# Editing a minibinder against a PD-D/EXK nuclease superfamily protein

The target, from Marine Group I, had this sequence, possibly one domain of the protein: MSDKTRSVLYNGLIVHEHSKLSHFHEVTFCYDIIQEKSYTPQQVQSMEETRNIITGTLDDLINVNGNFVICDKKTFNGNGYIKTRPDPQYKRQLSIYRVLLESSYGIDARFGCLLYLDKTKDLQETPVSFELDDLESTKQFLKDTLEKLQSIPEPNVCFLCNGMNKTKTIYCPYKEICQSE

The starting minibinder, 71 residues long, was: MTKAEELERAIRNGLPILIGNATDKEAKAIRAAAERLIRDEGVRAEVRIYSGPTGDKAVFARLLSDDEDDD

Predicted complex (target, then binder):
Amino acid sequence: MSDKTRSVLYNGLIVHEHSKLSHFHEVTFCYDIIQEKSYTPQQVQSMEETRNIITGTLDDLINVNGNFVICDKKTFNGNGYIKTRPDPQYKRQLSIYRVLLESSYGIDARFGCLLYLDKTKDLQETPVSFELDDLESTKQFLKDTLEKLQSIPEPNVCFLCNGMNKTKTIYCPYKEICQSE
Amino acid sequence: MTKAEELERAIRNGLPILIGNATDKEAKAIRAAAERLIRDEGVRAEVRIYSGPTGDKAVFARLLSDDEDDD
């Protein structure tokens, strides 16, 4: 990562590039957490066992001076509160996409950007840029989470939310990368 | 719309694009579409192909600016 890319992120230029990058062709990732190996969606369809596989679809990606930045838009109810730091669950979500993108194509996106949309202020936009968690710690988080899920006796629980998404009303920040049978 | 047509549309609108989940044949077609834009319309563009362990490809393309420096 060049010093130019870091400077651009901290000077807020990434916000302007986020508004310009609107045409990212949706990419679906399939990743085996234990093998640390990527598969195509077609390969996963023919598998008998997918318990170690997560599937994610990345919609927002920008490129700043040749470097990819993983982005996402999140709504919230501000009521006077202004986002200045990423919500931890969203930082984790984007860091998981960093693993998926690197595993599938060798592209290492070291930075993320959340565009917060305040529903109490006509979707006023607040960009928050940050460095993503490193690849190895994120891979270990996935392995630890998978181990916890496999020790739970109840079937059909999402390993990323640890079964908290048992009802339709529970929001799961990992739903876009979650796979359940 | 084909993946090659998606790339052509994005580049004509001045937008960078990454197209993944492509076979070797599709990636060649997408690259050929980008090269036709460069040759036939005088577009100054960067095209990159990324490969993963499964053999599928991602093709990235973007317009180069007149002021862009390569290190």

The site combined a target loop and strand (Leu21 to Thr28), a hydrophobic patch (Leu61, Phe68, Ile107), a helix end (Leu101 to Tyr105) and the stretch from Tyr39 to Gln43. The binder met it with its first helix, three strands and their loops.

All structures and binding effects here came from calculation, not experiment. Each step was compared with the reference, the best design up to then.

## Step 1: Positions 9, 21 and 58

Changing arginine 9 to glutamate, asparagine 21 to serine and alanine 58 to serine was computed to be strongly unfavorable. The variant could not be placed reliably. Binder Asn21 had hydrogen-bonded to target Thr28 and Tyr105, Ala58 had rested against that tyrosine, and Arg9 had only grazed target His23. Serine may have been too short at 21 or too polar at 58.

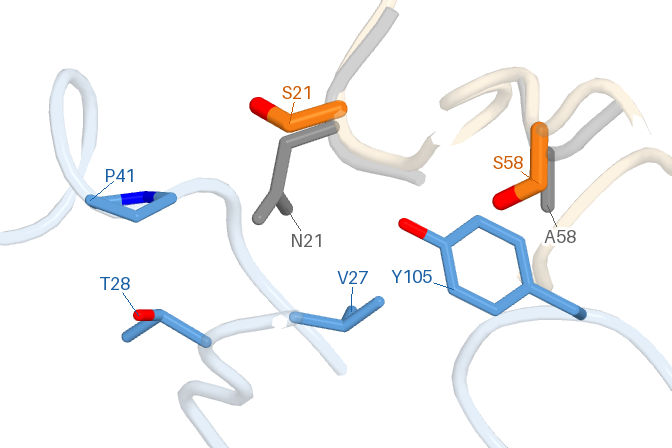
Asparagine 21 and alanine 58 to serine, overlaid on the earlier pose near target Thr28 and Tyr105, with old side chains gray, new ones orange and target residues blue. Each close-up shows one of several predicted models, with close polar atoms joined by dashes; the text goes by what most predictions agree on, which may be fewer bonds.

## Step 2: Position 18

With leucine 18 to phenylalanine, computed binding went up. In the binder's first strand, leucine had touched target Phe24, Leu61 and Phe68. The ring kept Leu61 and Phe68 and added Val27 and Ile107, though the Phe24 contact and a backbone hydrogen bond to His25 disappeared. It probably filled the hydrophobic patch better, and this variant became the reference.

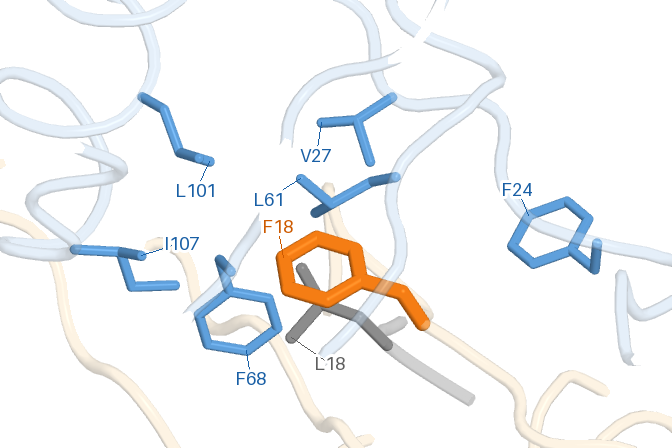
Leucine 18 to phenylalanine among target Val27, Leu61, Phe68 and Ile107.

## Step 3: Positions 9 and 18

The calculation heavily disfavored arginine 9 to leucine with phenylalanine 18 to leucine. Binder position 9 had no stable contact either way, while Leu18 retained only target Ile107. The thinner contact at 18 was the likelier cause.

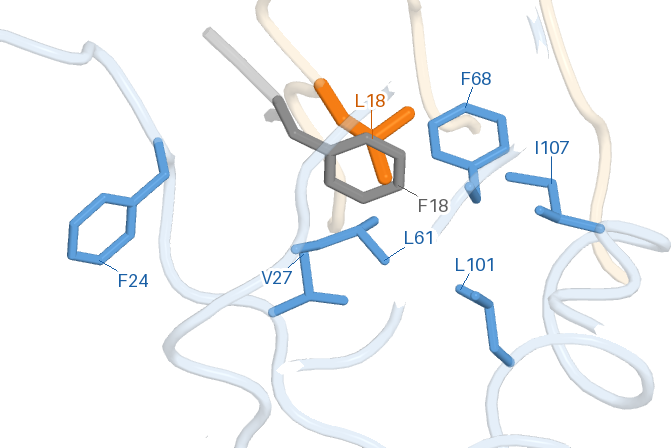
Phenylalanine 18 to leucine near target Val27, Leu61, Phe68 and Ile107.

## Step 4: Positions 9, 15 and 54

Arginine 9 to leucine, leucine 15 to tyrosine and threonine 54 to alanine were together predicted to be beneficial. Binder Leu9 still lacked a stable contact, and loop residue Tyr15 lay against target Leu21, as leucine had. In another loop, Ala54 stayed against target Tyr39 and replaced threonine's packing against Gln43 with a hydrogen bond from its backbone. The smaller side chain may have allowed a closer approach, but no edit was tested alone. All three entered the reference.

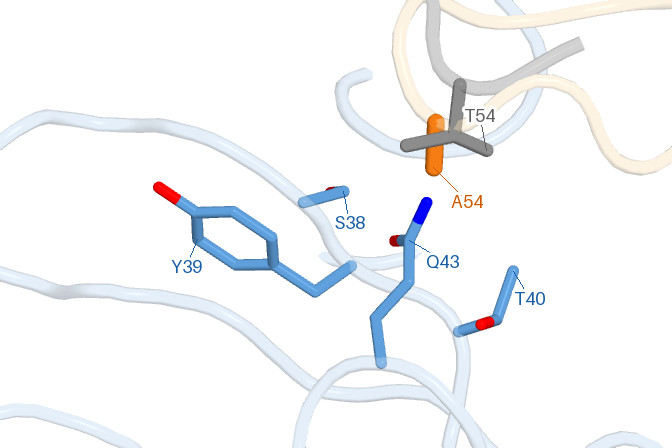
Threonine 54 to alanine beside target Tyr39 and Gln43.

## Step 5: Positions 52, 57 and 58

Computed binding fell sharply with glycine 52 to tyrosine, lysine 57 to methionine and alanine 58 to tryptophan. No dependable pose emerged. Binder Gly52 had shared a backbone hydrogen bond with target Ser104, while Ala58 had contacted Tyr105 and Lys57 had skimmed it. Large rings in place of such small residues plausibly crowded the target's helix end.

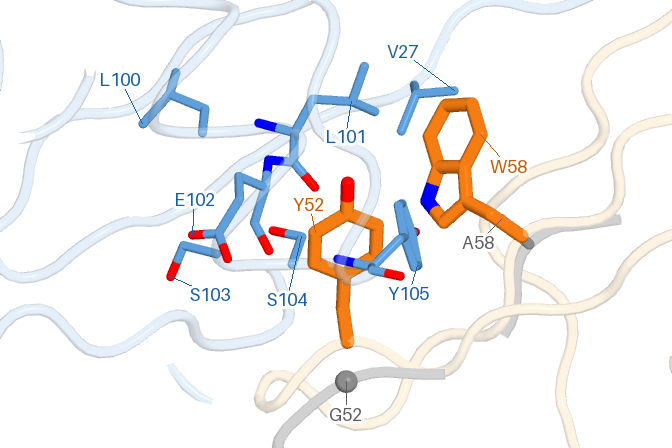
Glycine 52 to tyrosine and alanine 58 to tryptophan, overlaid on the earlier pose near target Ser104 and Tyr105.

## Step 6: Positions 51 and 53

Serine 51 to leucine with proline 53 to alanine was predicted to be highly deleterious. Both original residues had only brushed the target around Ser104. The binder shifted: its Ala53 now met target Ile96 and Tyr97 and formed a backbone hydrogen bond with target Thr55, while its Asn21 left target Val27. The light original contacts did not explain the move.

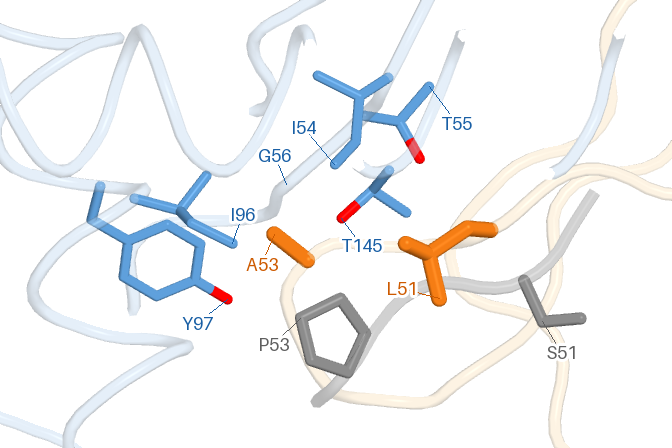
Serine 51 to leucine and proline 53 to alanine near target Thr55, Ile96 and Tyr97, with the old binder overlaid on the new pose.

## Step 7: Position 18

Phenylalanine 18 to tyrosine was strongly disfavored by the calculation. Phenylalanine had nestled among target Val27, Leu61, Phe68 and Ile107, but adding a hydroxyl left the binder's placement uncertain. Burying a polar group without a partner is costly, and the patch may also have lacked room.

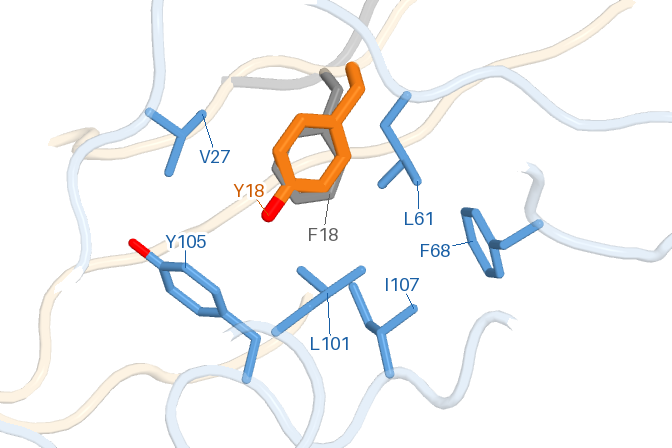
Phenylalanine 18 to tyrosine among target Val27, Leu61, Phe68 and Ile107.

## Step 8: Positions 12 and 18

Computed binding went down with arginine 12 to glutamate and phenylalanine 18 to leucine. Binder position 12, in the first helix, had no lasting contact in either form. Leu18 kept target Leu61 and Ile107 but lost Val27 and Phe68, again suggesting an underfilled patch. Binder Glu6 and Ile19 also lost touch with target His25.

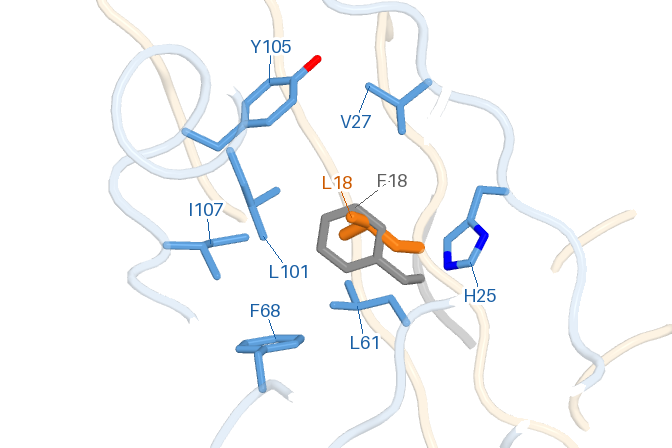
Phenylalanine 18 to leucine near target His25, Val27, Leu61 and Phe68.

## Step 9: Positions 6, 19 and 20

Glutamate 6 to isoleucine, isoleucine 19 to arginine and glycine 20 to leucine were computed to be very unfavorable as a set. The model found no convincing arrangement. Binder Glu6 had hydrogen-bonded to target His25, Ile19 had leaned on it, and Gly20 had lightly touched target Val27 and Tyr105. Losing the histidine contacts or adding bulk at the glycine could have been responsible.

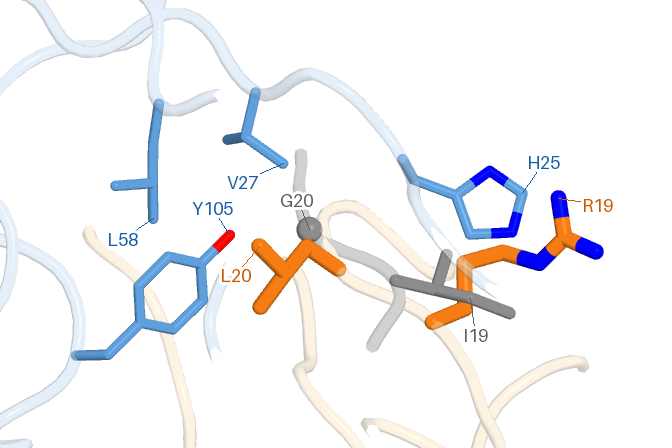
Isoleucine 19 to arginine and glycine 20 to leucine near target His25, Val27 and Tyr105.

## Step 10: Position 50

Tyrosine 50 to glutamate lowered computed binding steeply. From the binder's second strand, the ring had covered target Phe68, Tyr105 and Ile107, whereas glutamate reached only Ile107. It likely gave up useful nonpolar contact while putting a charge against a greasy surface.

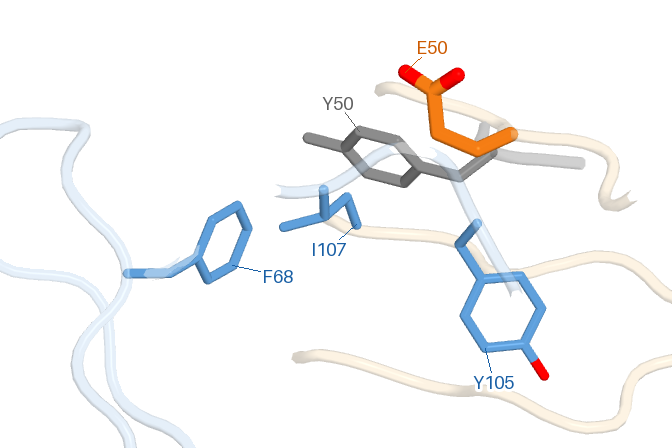
Tyrosine 50 to glutamate beside target Phe68, Tyr105 and Ile107.

## Step 11: Positions 18, 52 and 57

Combining phenylalanine 18 to tyrosine, glycine 52 to alanine and lysine 57 to arginine was predicted to be severely deleterious. Without a trustworthy pose, neither the hydrophobic contacts of binder position 18 nor the backbone bond from 52 to target Ser104 could be confirmed. Tyr18 alone had produced a similar result, so little could be learned about the other edits.

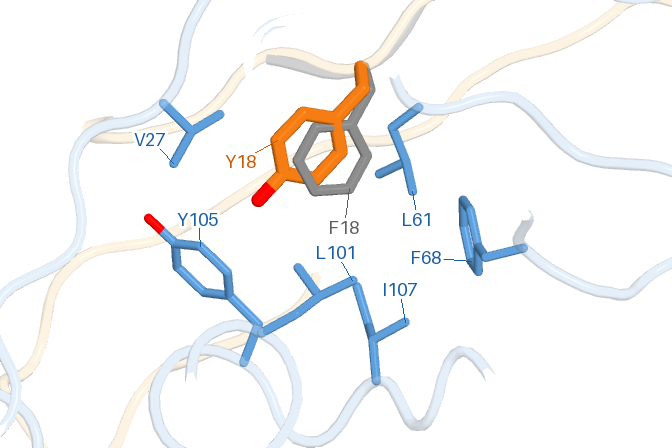
Phenylalanine 18 to tyrosine, overlaid on the earlier pose near target Val27, Leu61 and Phe68.

## Step 12: Positions 58 and 60

For alanine 58 to proline with phenylalanine 60 to isoleucine, computed binding dropped a long way. The complex was not modelled with confidence. In the binder's third strand, Ala58 had touched target Tyr105, and Phe60 had lain against target Asn63 and Phe68. Proline, lacking a backbone NH, may have disrupted the strand, and isoleucine offered no aromatic face.

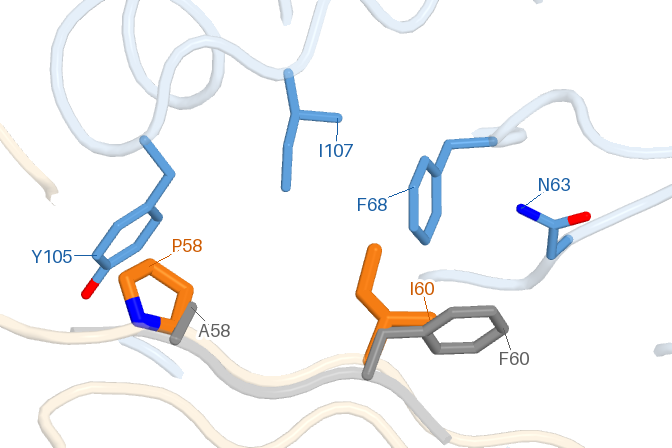
Alanine 58 to proline and phenylalanine 60 to isoleucine, overlaid on the earlier pose near target Asn63, Phe68 and Tyr105.

## Step 13: Position 50

Tyrosine 50 to phenylalanine was predicted to be about neutral. The ring lost target Tyr105 but kept Phe68 and Ile107. Set beside the glutamate result, this suggested that the ring mattered and the hydroxyl was dispensable. The reference kept tyrosine.

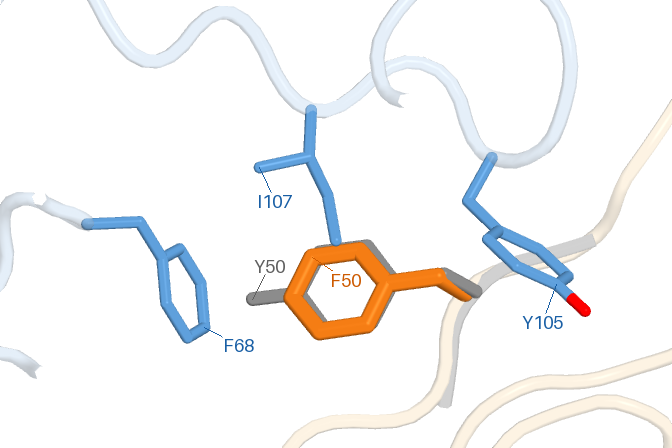
Tyrosine 50 to phenylalanine beside target Phe68, Tyr105 and Ile107.

## Step 14: Positions 6 and 53

The calculation favored glutamate 6 to arginine with proline 53 to lysine. Binder Glu6 had hydrogen-bonded to target His25; Arg6 instead formed a salt bridge with Glu26, lay against Phe24 and hydrogen-bonded to the backbone of His23 and Phe24. Binder Pro53 had made only glancing contact, whereas Lys53 formed a salt bridge with target Glu102 and hydrogen bonds to the backbone of Glu102 and Ser104.

Elsewhere, binder Lys3 paired with target Glu26, and Leu9 and Ala10 met target Phe24, although Phe18 lost target Phe68 and Ile19 lost target His25. Complementary charges probably helped, but either edit might have carried the gain. Both joined the reference.

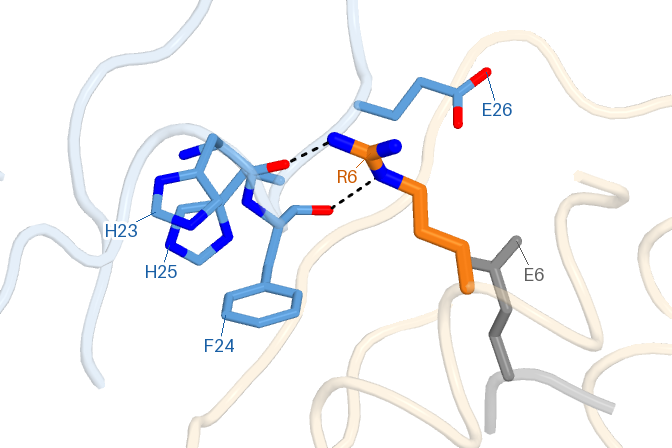
Glutamate 6 to arginine near target His23, Phe24, His25 and Glu26.

## Step 15: Positions 18 and 21

Phenylalanine 18 to leucine with asparagine 21 to glutamine was computed to be strongly unfavorable. Binder Leu18 kept target Val27, Leu61 and the backbone pairing with Glu26, but lost Leu58, Leu101, Tyr105, Ile107 and a hydrogen bond to His25. Binder Gln21 gained contact with target Thr28 and Pro41 but lost its side-chain hydrogen bond to Tyr105. Earlier results implicated position 18, though glutamine may have contributed.

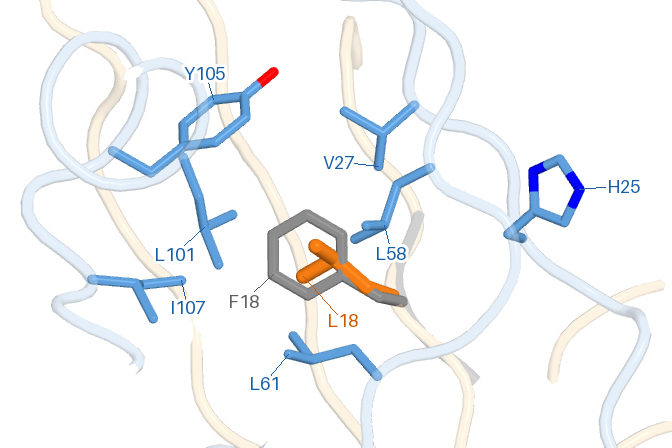
Phenylalanine 18 to leucine near target Val27, Leu58, Leu61, Leu101, Tyr105 and Ile107.

## What the predictions favored

The best design came from step 14, with a confidently modelled interface and predicted binding far above the start. It carried Arg6, Leu9, Tyr15, Phe18, Lys53 and Ala54: MTKAERLELAIRNGYPIFIGNATDKEAKAIRAAAERLIRDEGVRAEVRIYSGKAGDKAVFARLLSDDEDDD

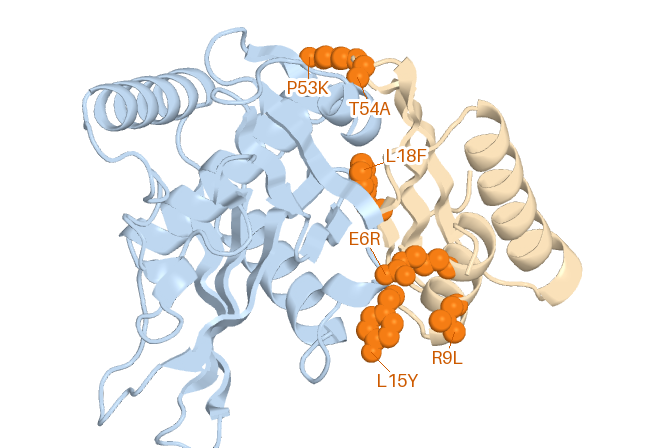
The final complex, with the target pale blue, the binder pale orange and side chains changed from the start as orange spheres.

Above all, the predictions favored aromatic rings on the target's hydrophobic patch. Binder position 18 preferred phenylalanine to the smaller leucine or the more polar tyrosine. Position 50 accepted tyrosine or phenylalanine, but not glutamate.

Around that core, the favored design had positive residues at binder positions 6 and 53, facing target Glu26 and Glu102. Its Leu9, Ala10, Tyr15 and Ile17 surrounded target Phe24, its Asn21 and Asp56 hydrogen-bonded to target Tyr105, and its Phe60 covered target Phe68. These residues were not tested individually.

On the weaker evidence of combined edits, the predictions also favored keeping binder Asn21, leaving positions 20, 52 and 58 small, and avoiding proline in the third strand.